The binder covers a patch of helices and loops on a DUF2267 domain-containing protein from a Hyphomicrobiales bacterium. Leucines and methionines make much of this surface greasy. Beside them run a glycine-rich loop and a proline-containing loop near the C-terminus, with charged side chains around the rim.

Target sequence: MQDLVISIAAKMGIDEALAEKAVSIVLSLVQSQGDDGLVGQLFEKMPGADALATAGTTAIENGDGGGGLMGKLGGMLGGGAGDIMAAVAQLKSDGLDPSQIKEVGGEVLGFAKEKGGADLVDQITSSIPGLEKFL

Starting binder, a 66-residue minibinder with two helices: SREKRIKKLKKRFKSAEKDMKGLLKFIKEVEEAGDDSEEAKEAIEMAKDLIRHMAEWMLKNKNKLN

Modelled complex:
């Protein structure tokens, strides 16, 4: 997982701490919205992904990204759209713009396809309404 | 199992419909408050995009339900 973080930091011109946080938040979203069995299979192929996903969940819960209109929206939704909005709100609060958020998401999913196979990742992502907006 | 996958898909449809209603309510409330901030504009656009993608997802997967 650290190789992905370093690569993203270099590609996007952001520090490694921000890149790691962004990767963690994207993995948190995949874990919370993906099918438990399929995500478990994927994370077996990605040592450290579970720990990063947990850290991402904690970052969203402890961050100030839950303030503002995005946080209000997330609080009004009980389903997967709420989790997507909360993740996006936290990434914006951390300083990423919409194109950077999409780039991180694309890099994480591309790495996941490399490690777990495109079929497994496609099954996970196709089952999450709205996620395609933020790939 | 096939039966378990269909049940999960139906649950995803119900969750998506509920979330689309919540997104529409959010847009309406922000517009009625008259909030013209850049944050409000971005939140409304994101909510609209999510509604569109969720609707497209439902149409794409409709034939997998009975």
């Amino acid at each position: 997982m650290q190789d992905l973080v370093i690569s993203i930091a270099a590609k996007m011109g952001i520090d490694e701490a921000l890149a790691e946080k962004a990767v963690s938040i994207v993995l948190s979203l995949v874990q919370s919205q993906g099918d438990d069995g399929l995500v478990g299979q994927l994370f077996e192929k990605m040592p450290g992904a579970d720990a990063l996903a947990t850290a991402g969940t904690t970052a969203i819960e402890n961050g100030d990204g839950g303030g503002g209109l995005m946080g209000k929206l997330g609080g009004m939704l009980g389903g997967g759209a709420g989790d997507i909005m909360a993740a996006v709100a936290q990434l914006k609060s951390d300083g990423l713009d919409p194109s950077q958020i999409k780039e991180v998401g694309g890099e994480v999913l591309g790495f996941a396809k490399e490690k777990g196979g495109a079929d497994l990742v496609d099954q996970i992502t196709s089952s999450i309404p709205g996620l395609e907006k933020f790939l | 199992s096939r039966e378990k996958r269909i049940k999960k898909l139906k649950k995803r449809f119900k969750s998506a419909e509920k979330d689309m209603k919540g997104l529409l309510k959010f847009i309406k409330e922000v517009e009625e408050a008259g909030d013209d901030s850049e944050e409000a504009k971005e939140a409304i656009e994101m909510a609209k995009d999510l509604i569109r993608h969720m609707a497209e997802w439902m149409l794409k997967n409709k034939n997998k339900l009975n």

None of these binders was made or assayed, so every structure and binding effect here is a prediction. Each candidate was built on the best design so far, called the incumbent, and compared with it. The starting binder could not be placed reliably on the target.

## Candidate 1

Leu23Gln + Met46Val made a leucine in the binder's first helix polar and shortened a methionine in its second. Neither original residue had a known target partner. The candidate was predicted to bind more weakly and was dropped. Its placement remained uncertain, so any loss of hydrophobic packing could only be guessed at.

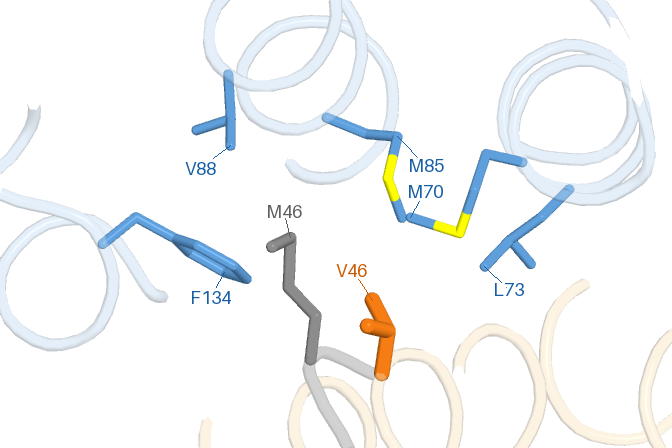
Met46Val beside target Met70, Leu73, Met85, Val88 and Phe134, with the old side chain gray, the new one orange and target residues blue. Each close-up shows one of several predicted models, with close polar atoms joined by dashes; some don't hold up in repeat predictions, and the text doesn't count them.

## Candidate 2

Arg12Leu + Gly22Pro changed two first-helix residues whose contacts were unknown. Predicted affinity fell, and no dependable binding mode emerged. Proline tends to disrupt a helix, and leucine lacks arginine's hydrogen-bonding groups, so either substitution could have been responsible.

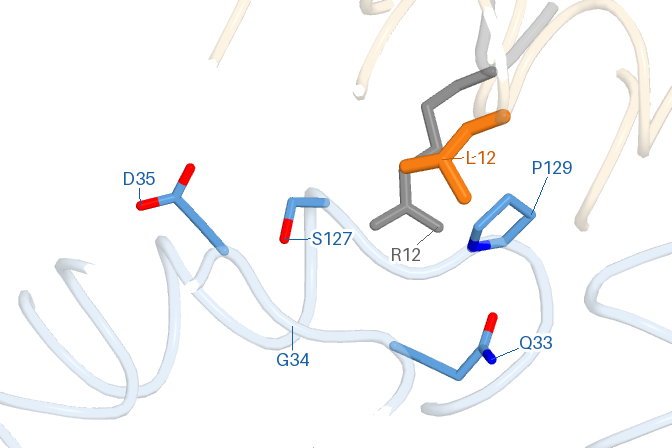
Arg12Leu with target Gln33, Gly34, Asp35, Ser127 and Pro129.

## Candidate 3

Ala16Ile + Asp19Met put larger hydrophobic side chains about a turn apart on the first helix, again at positions without established partners. The pair was computed to be unfavorable. The binder still had no clear position, and the added greasy bulk evidently did not supply one.

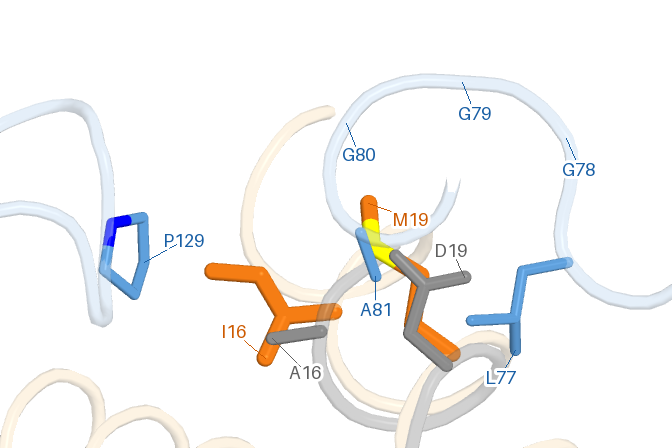
Ala16Ile + Asp19Met near target Leu77, Gly78, Gly79, Gly80, Ala81 and Pro129.

## Candidate 4

Arg52Glu reversed a charge on the second helix, where the arginine had no assignable contacts. Predicted binding was essentially unchanged, and the starting design remained the incumbent. With the complex unresolved, this said little about which charge the target preferred there.

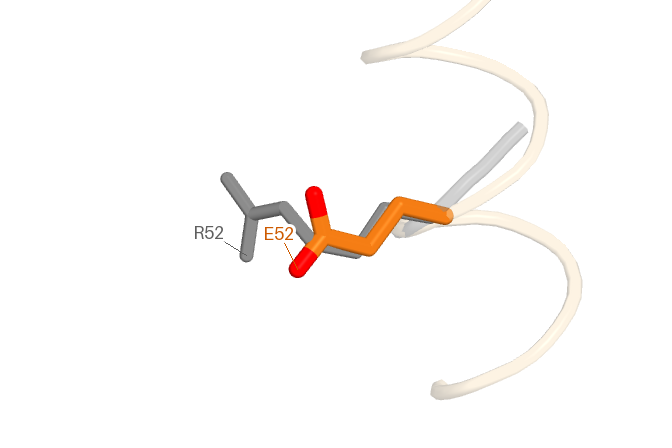
Arg52Glu, with no target residue close enough to be drawn.

## Candidate 5

Asn63Ser exchanged one small polar residue for another near the end of the second helix. No partner was known for the asparagine. The substitution was predicted to be tolerated, without any gain, and was not kept. Such a mild change plausibly did little to help the binder settle.

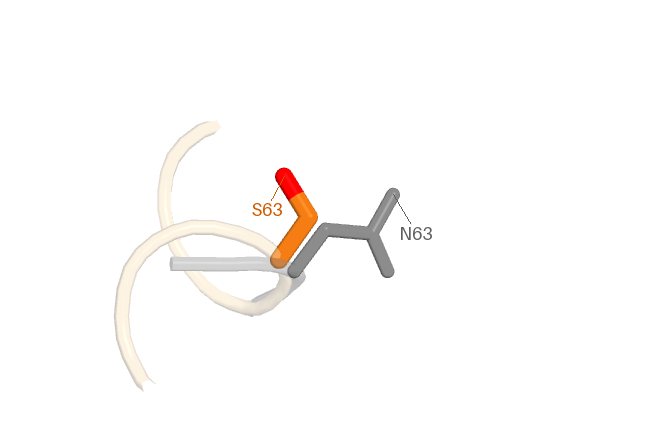
Asn63Ser, with no target residue within drawing range.

## Candidate 6

Asp19Leu + Phe26Tyr removed a charge from the first helix and added a hydroxyl to an aromatic ring further along it. What the originals touched was undetermined. Together the substitutions were predicted to be damaging, and docking stayed ambiguous. Both hydrophobic replacements for Asp19 had now fared poorly, though each had come with another substitution.

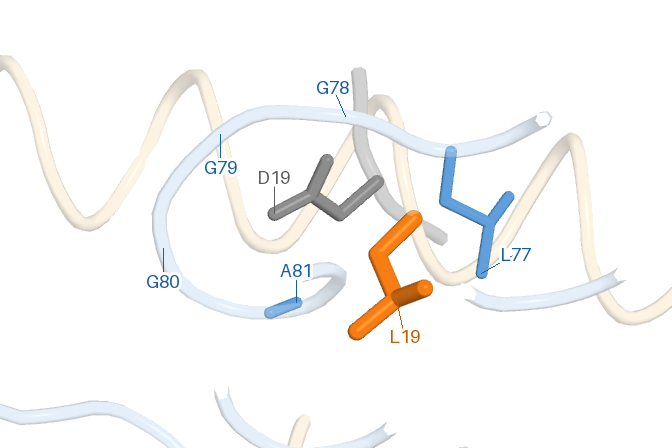
Asp19Leu alongside target Leu77, Gly78, Gly79, Gly80 and Ala81.

## Candidate 7

Lys8Arg kept the positive charge at an early first-helix position with no defined contacts. Predicted affinity held about level, and the incumbent stayed. Arginine offers more hydrogen-bond donors than lysine, but no trustworthy complex formed to show a use for them.

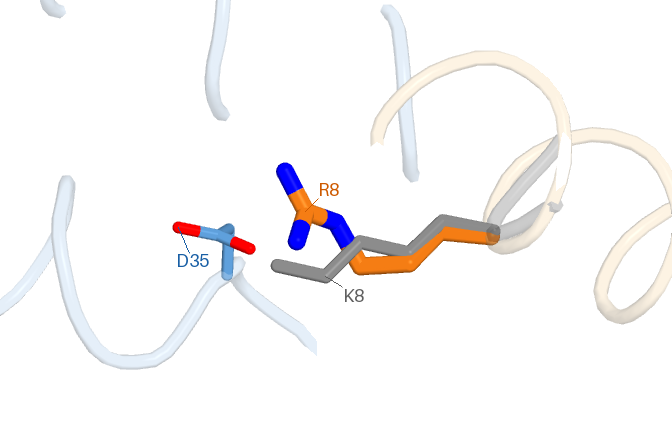
Lys8Arg next to target Asp35.

## Candidate 8

Leu23Thr + Glu39Leu placed a small polar residue in the first helix and a hydrophobic one early in the second. Neither old side chain had an identifiable partner. This candidate was predicted to bind more weakly, with its orientation still in doubt. Threonine's modest helix propensity may have contributed, but no contacts were available to explain the loss.

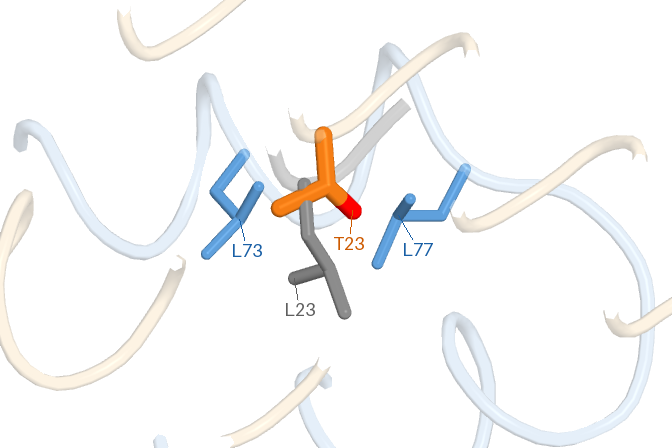
Leu23Thr with target Leu73 and Leu77.

## Candidate 9

Trp57Phe shrank an aromatic residue on the second helix, whose contacts were likewise unknown. The substitution was computed to be unfavorable. Although the binder again lacked a credible placement, this lone change suggested that tryptophan's broader ring or its hydrogen-bonding NH was useful.

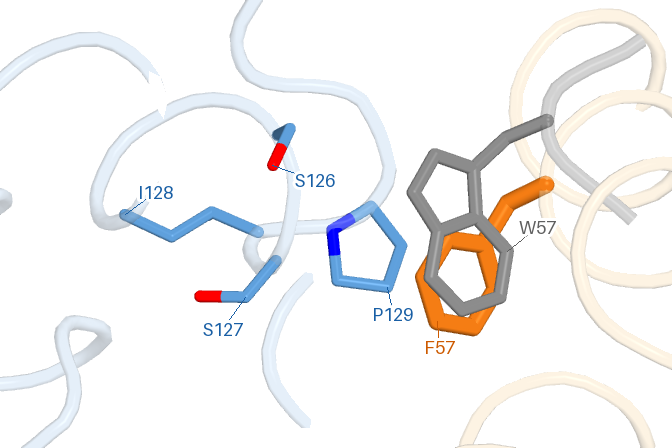
Trp57Phe beside target Ser126, Ser127, Ile128 and Pro129.

## Candidate 10

Glu39Ser + Leu50Phe removed a charge and enlarged a hydrophobic residue, both on the second helix and both without known partners. The computed effect was roughly neutral, so the pair was left behind. No interface took shape to show whether both were harmless or one offset the other.

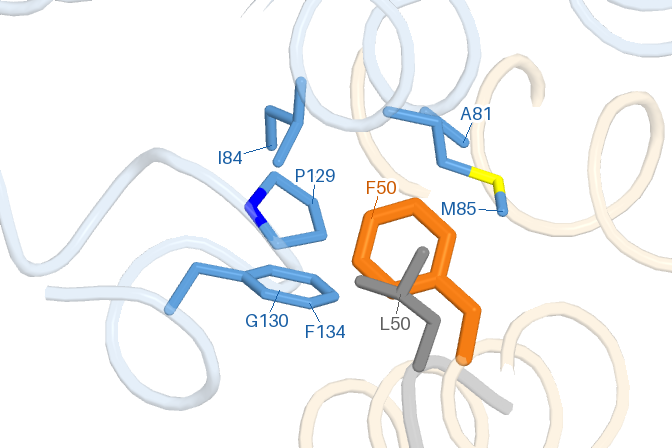
Leu50Phe among target Ala81, Ile84, Met85, Pro129, Gly130 and Phe134.

## Candidate 11

His53Gly removed a side chain from the second helix, where the histidine had no dependable contacts. The candidate was predicted to bind far more tightly and became the incumbent.

The binder now sat in a well-defined position, with Gly53 only grazing target Gly130 and Lys133. Since glycine contributed so little directly, the likely explanation was clearance. The histidine ring may have held the helix away from the target's proline-containing loop, and removing it would have let the surrounding residues engage. That benefit apparently outweighed glycine's usual cost to helix stability.

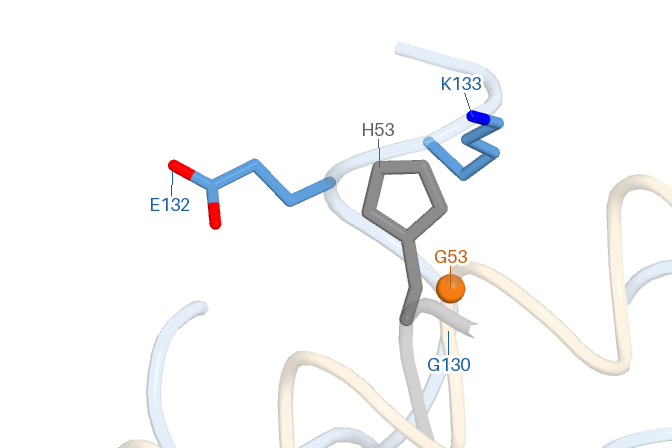
His53Gly facing target Gly130, Glu132 and Lys133.

## Candidate 12

Asp19Gly + Phe26Met altered two contact residues on the first helix. Asp19 had rested against target Leu77, Gly79 and Ala81 while hydrogen-bonding to the backbone of Gly79, Gly80 and Ala81. Phe26 had lain against target Leu73 and Met76. The pair was predicted to be tolerated, with no real gain, and was not carried forward.

Gly19 retained only a faint contact with Ala81. Met26 kept Leu73 and traded Met76 for Met85, while binder Leu23 lost its packing against Leu73. The contacts did not explain why losing the hydrogen bonds cost so little. Methionine may have compensated, or the aspartate may have been less important than it looked.

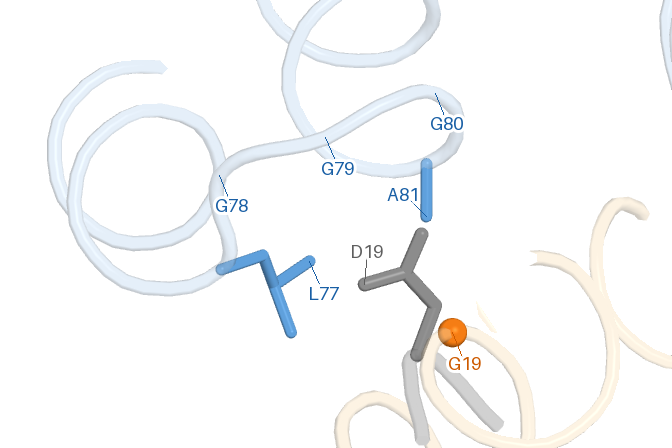
Asp19Gly against target Leu77, Gly78, Gly79, Gly80 and Ala81.

## Candidate 13

Arg12Tyr + Met54Phe introduced an aromatic ring on each helix. Arg12 had hydrogen-bonded to the backbone of target Gln33 and Ser127 and leaned on Pro129. Met54 had contacted target Ala81 and Pro129. Predicted affinity fell sharply, and the candidate was discarded.

The binder no longer had a reliable position at all. Both original side chains were flexible and met the same proline, so rigid rings may have crowded that spot. Tyrosine was also unlikely to reproduce arginine's hydrogen bonds. The blame could not be divided between the substitutions.

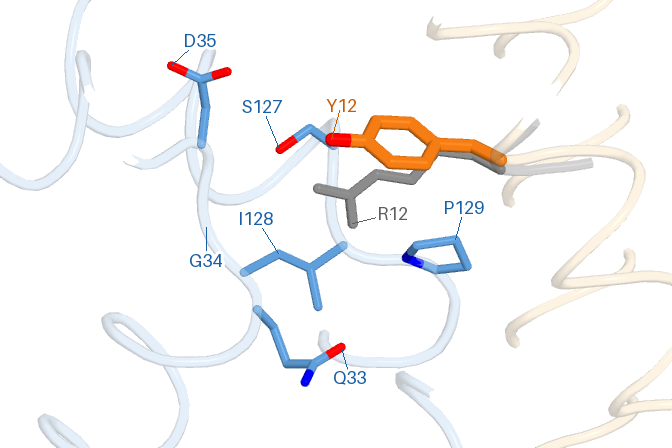
Arg12Tyr with target Gln33, Gly34, Asp35, Ser127, Ile128 and Pro129.

## Candidate 14

Glu39Gln neutralized a second-helix residue that had touched target Leu69 and hydrogen-bonded to its backbone. The substitution was predicted to be advantageous and joined His53Gly in the incumbent.

Gln39 merely brushed Leu69. Elsewhere, binder Glu56 gained a salt bridge to target Lys133, and binder Met46 lost contact with target Met70. The local contacts did not account for the gain, though releasing Leu69 may have let the helix shift into a better position.

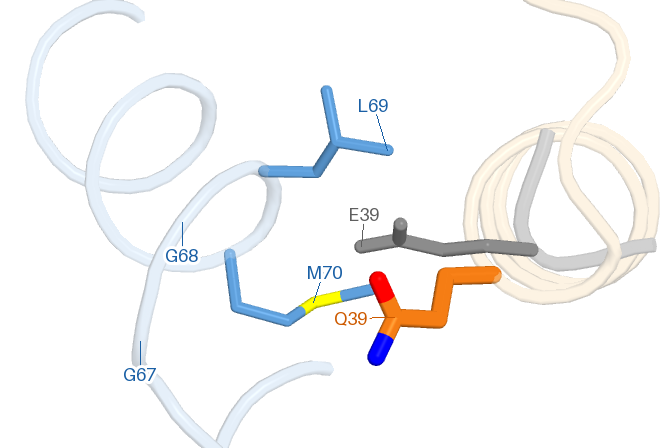
Glu39Gln near target Gly67, Gly68, Leu69 and Met70.

## Candidate 15

Lys25Glu reversed the charge of a first-helix residue lying against target Met76. Predicted affinity hardly moved, and the incumbent was retained. Glu25 made the same contact, which probably depended on the aliphatic part of the side chain and very little on its charged tip.

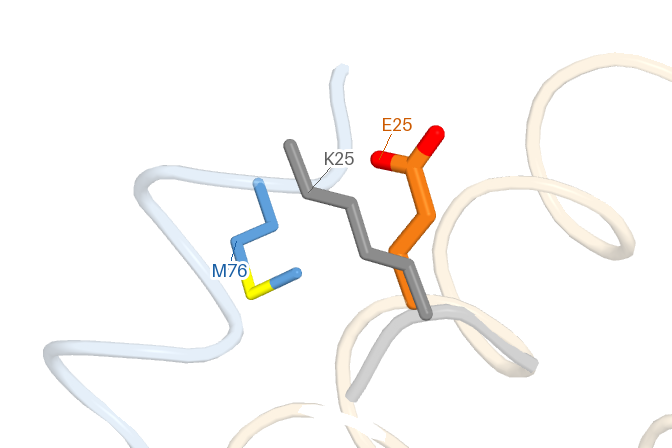
Lys25Glu beside target Met76.

## Candidate 16

Leu23Ala + Arg52Glu trimmed a first-helix residue and revisited the second-helix charge reversal. Leu23 had been packed against target Leu73 and Leu77, while Arg52 had only skimmed target Lys133. The candidate was predicted to bind more tightly, and both substitutions were kept.

Ala23 made only light contact with the two leucines, whereas Glu52 lay against Lys133 and formed a salt bridge with it. Binder Lys18 gained contact with target Gly78, Phe26 with Lys72, and Met46 with Met70. Meanwhile, binder Met46 left target Ala89, and Leu50 left Ile84 and Met85.

Replacing a like charge beside Lys133 with an opposite one plausibly helped, and the smaller alanine may have let the helices resettle. Neither could take sole credit, since Arg52Glu had been tried alone only before the binder had a defined position, when it made no clear difference.

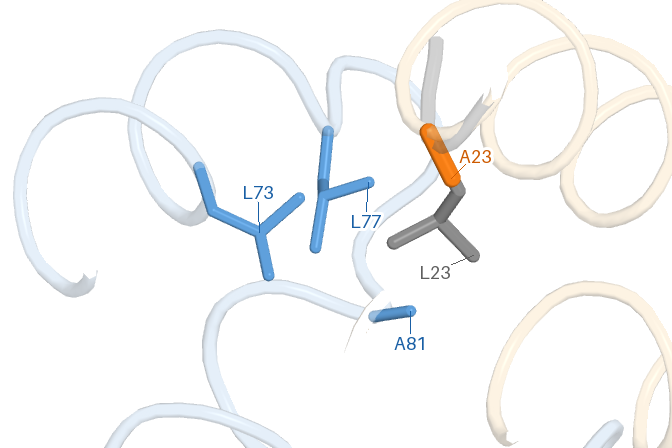
Leu23Ala with target Leu73, Leu77 and Ala81.

## The resulting design and the target's preferences

The best design overall carried Leu23Ala + Glu39Gln + Arg52Glu + His53Gly. It had a well-defined modelled interface and was predicted to bind far more tightly than the start.

Final binder: SREKRIKKLKKRFKSAEKDMKGALKFIKEVEEAGDDSEQAKEAIEMAKDLIEGMAEWMLKNKNKLN

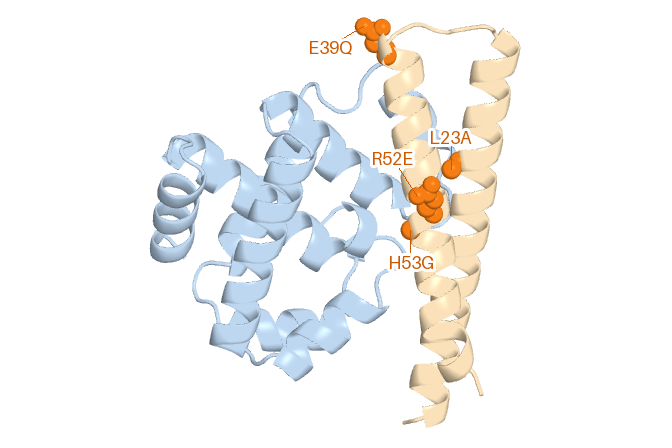
The whole final complex, with the target pale blue, the binder pale orange and the side chains that differ from the start as orange spheres.

Above all, the predictions favored room at binder position 53, opposite target Gly130 and Lys133, although glycine was the only replacement tried. Around that gap, binder Ala16, Met54 and Trp57 met target Pro129. The tryptophan also touched Ile128 and hydrogen-bonded to the Ser126 backbone, which may explain why phenylalanine was a poorer choice.

Hydrophobic side chains carried the center of the modelled interface. Binder Phe26 covered target Leu69, Lys72, Leu73 and Met76, while Met46 reached Met70, Leu73, Met85, Val88 and Phe134. Binder Leu50 met target Leu77, Ala81 and Phe134, and Ala43 and Ala47 filled in beside Leu69, Met70 and Leu73. The favored design had a small alanine at position 23 and a neutral glutamine at 39.

Polar residues engaged the target's exposed backbone. Binder Arg12 bonded to Gln33 and Ser127, and Ser15 and Asp19 to the glycine-rich loop, though Asp19 could be lost alongside Phe26Met. At the rim, the models paired binder Lys8 with target Asp35, Glu29 with Lys72, Glu52 with Lys133 and Lys60 with Glu132. Position 25 accepted either charge.

The predictions argued most directly against histidine at 53 and phenylalanine at 57. With less certainty, because the substitutions came in pairs, they also disfavored replacing Arg12, adding an aromatic ring at 54, putting large hydrophobic residues at 16 or 19 or polar ones at 23, shortening Met46, and placing proline within the first helix.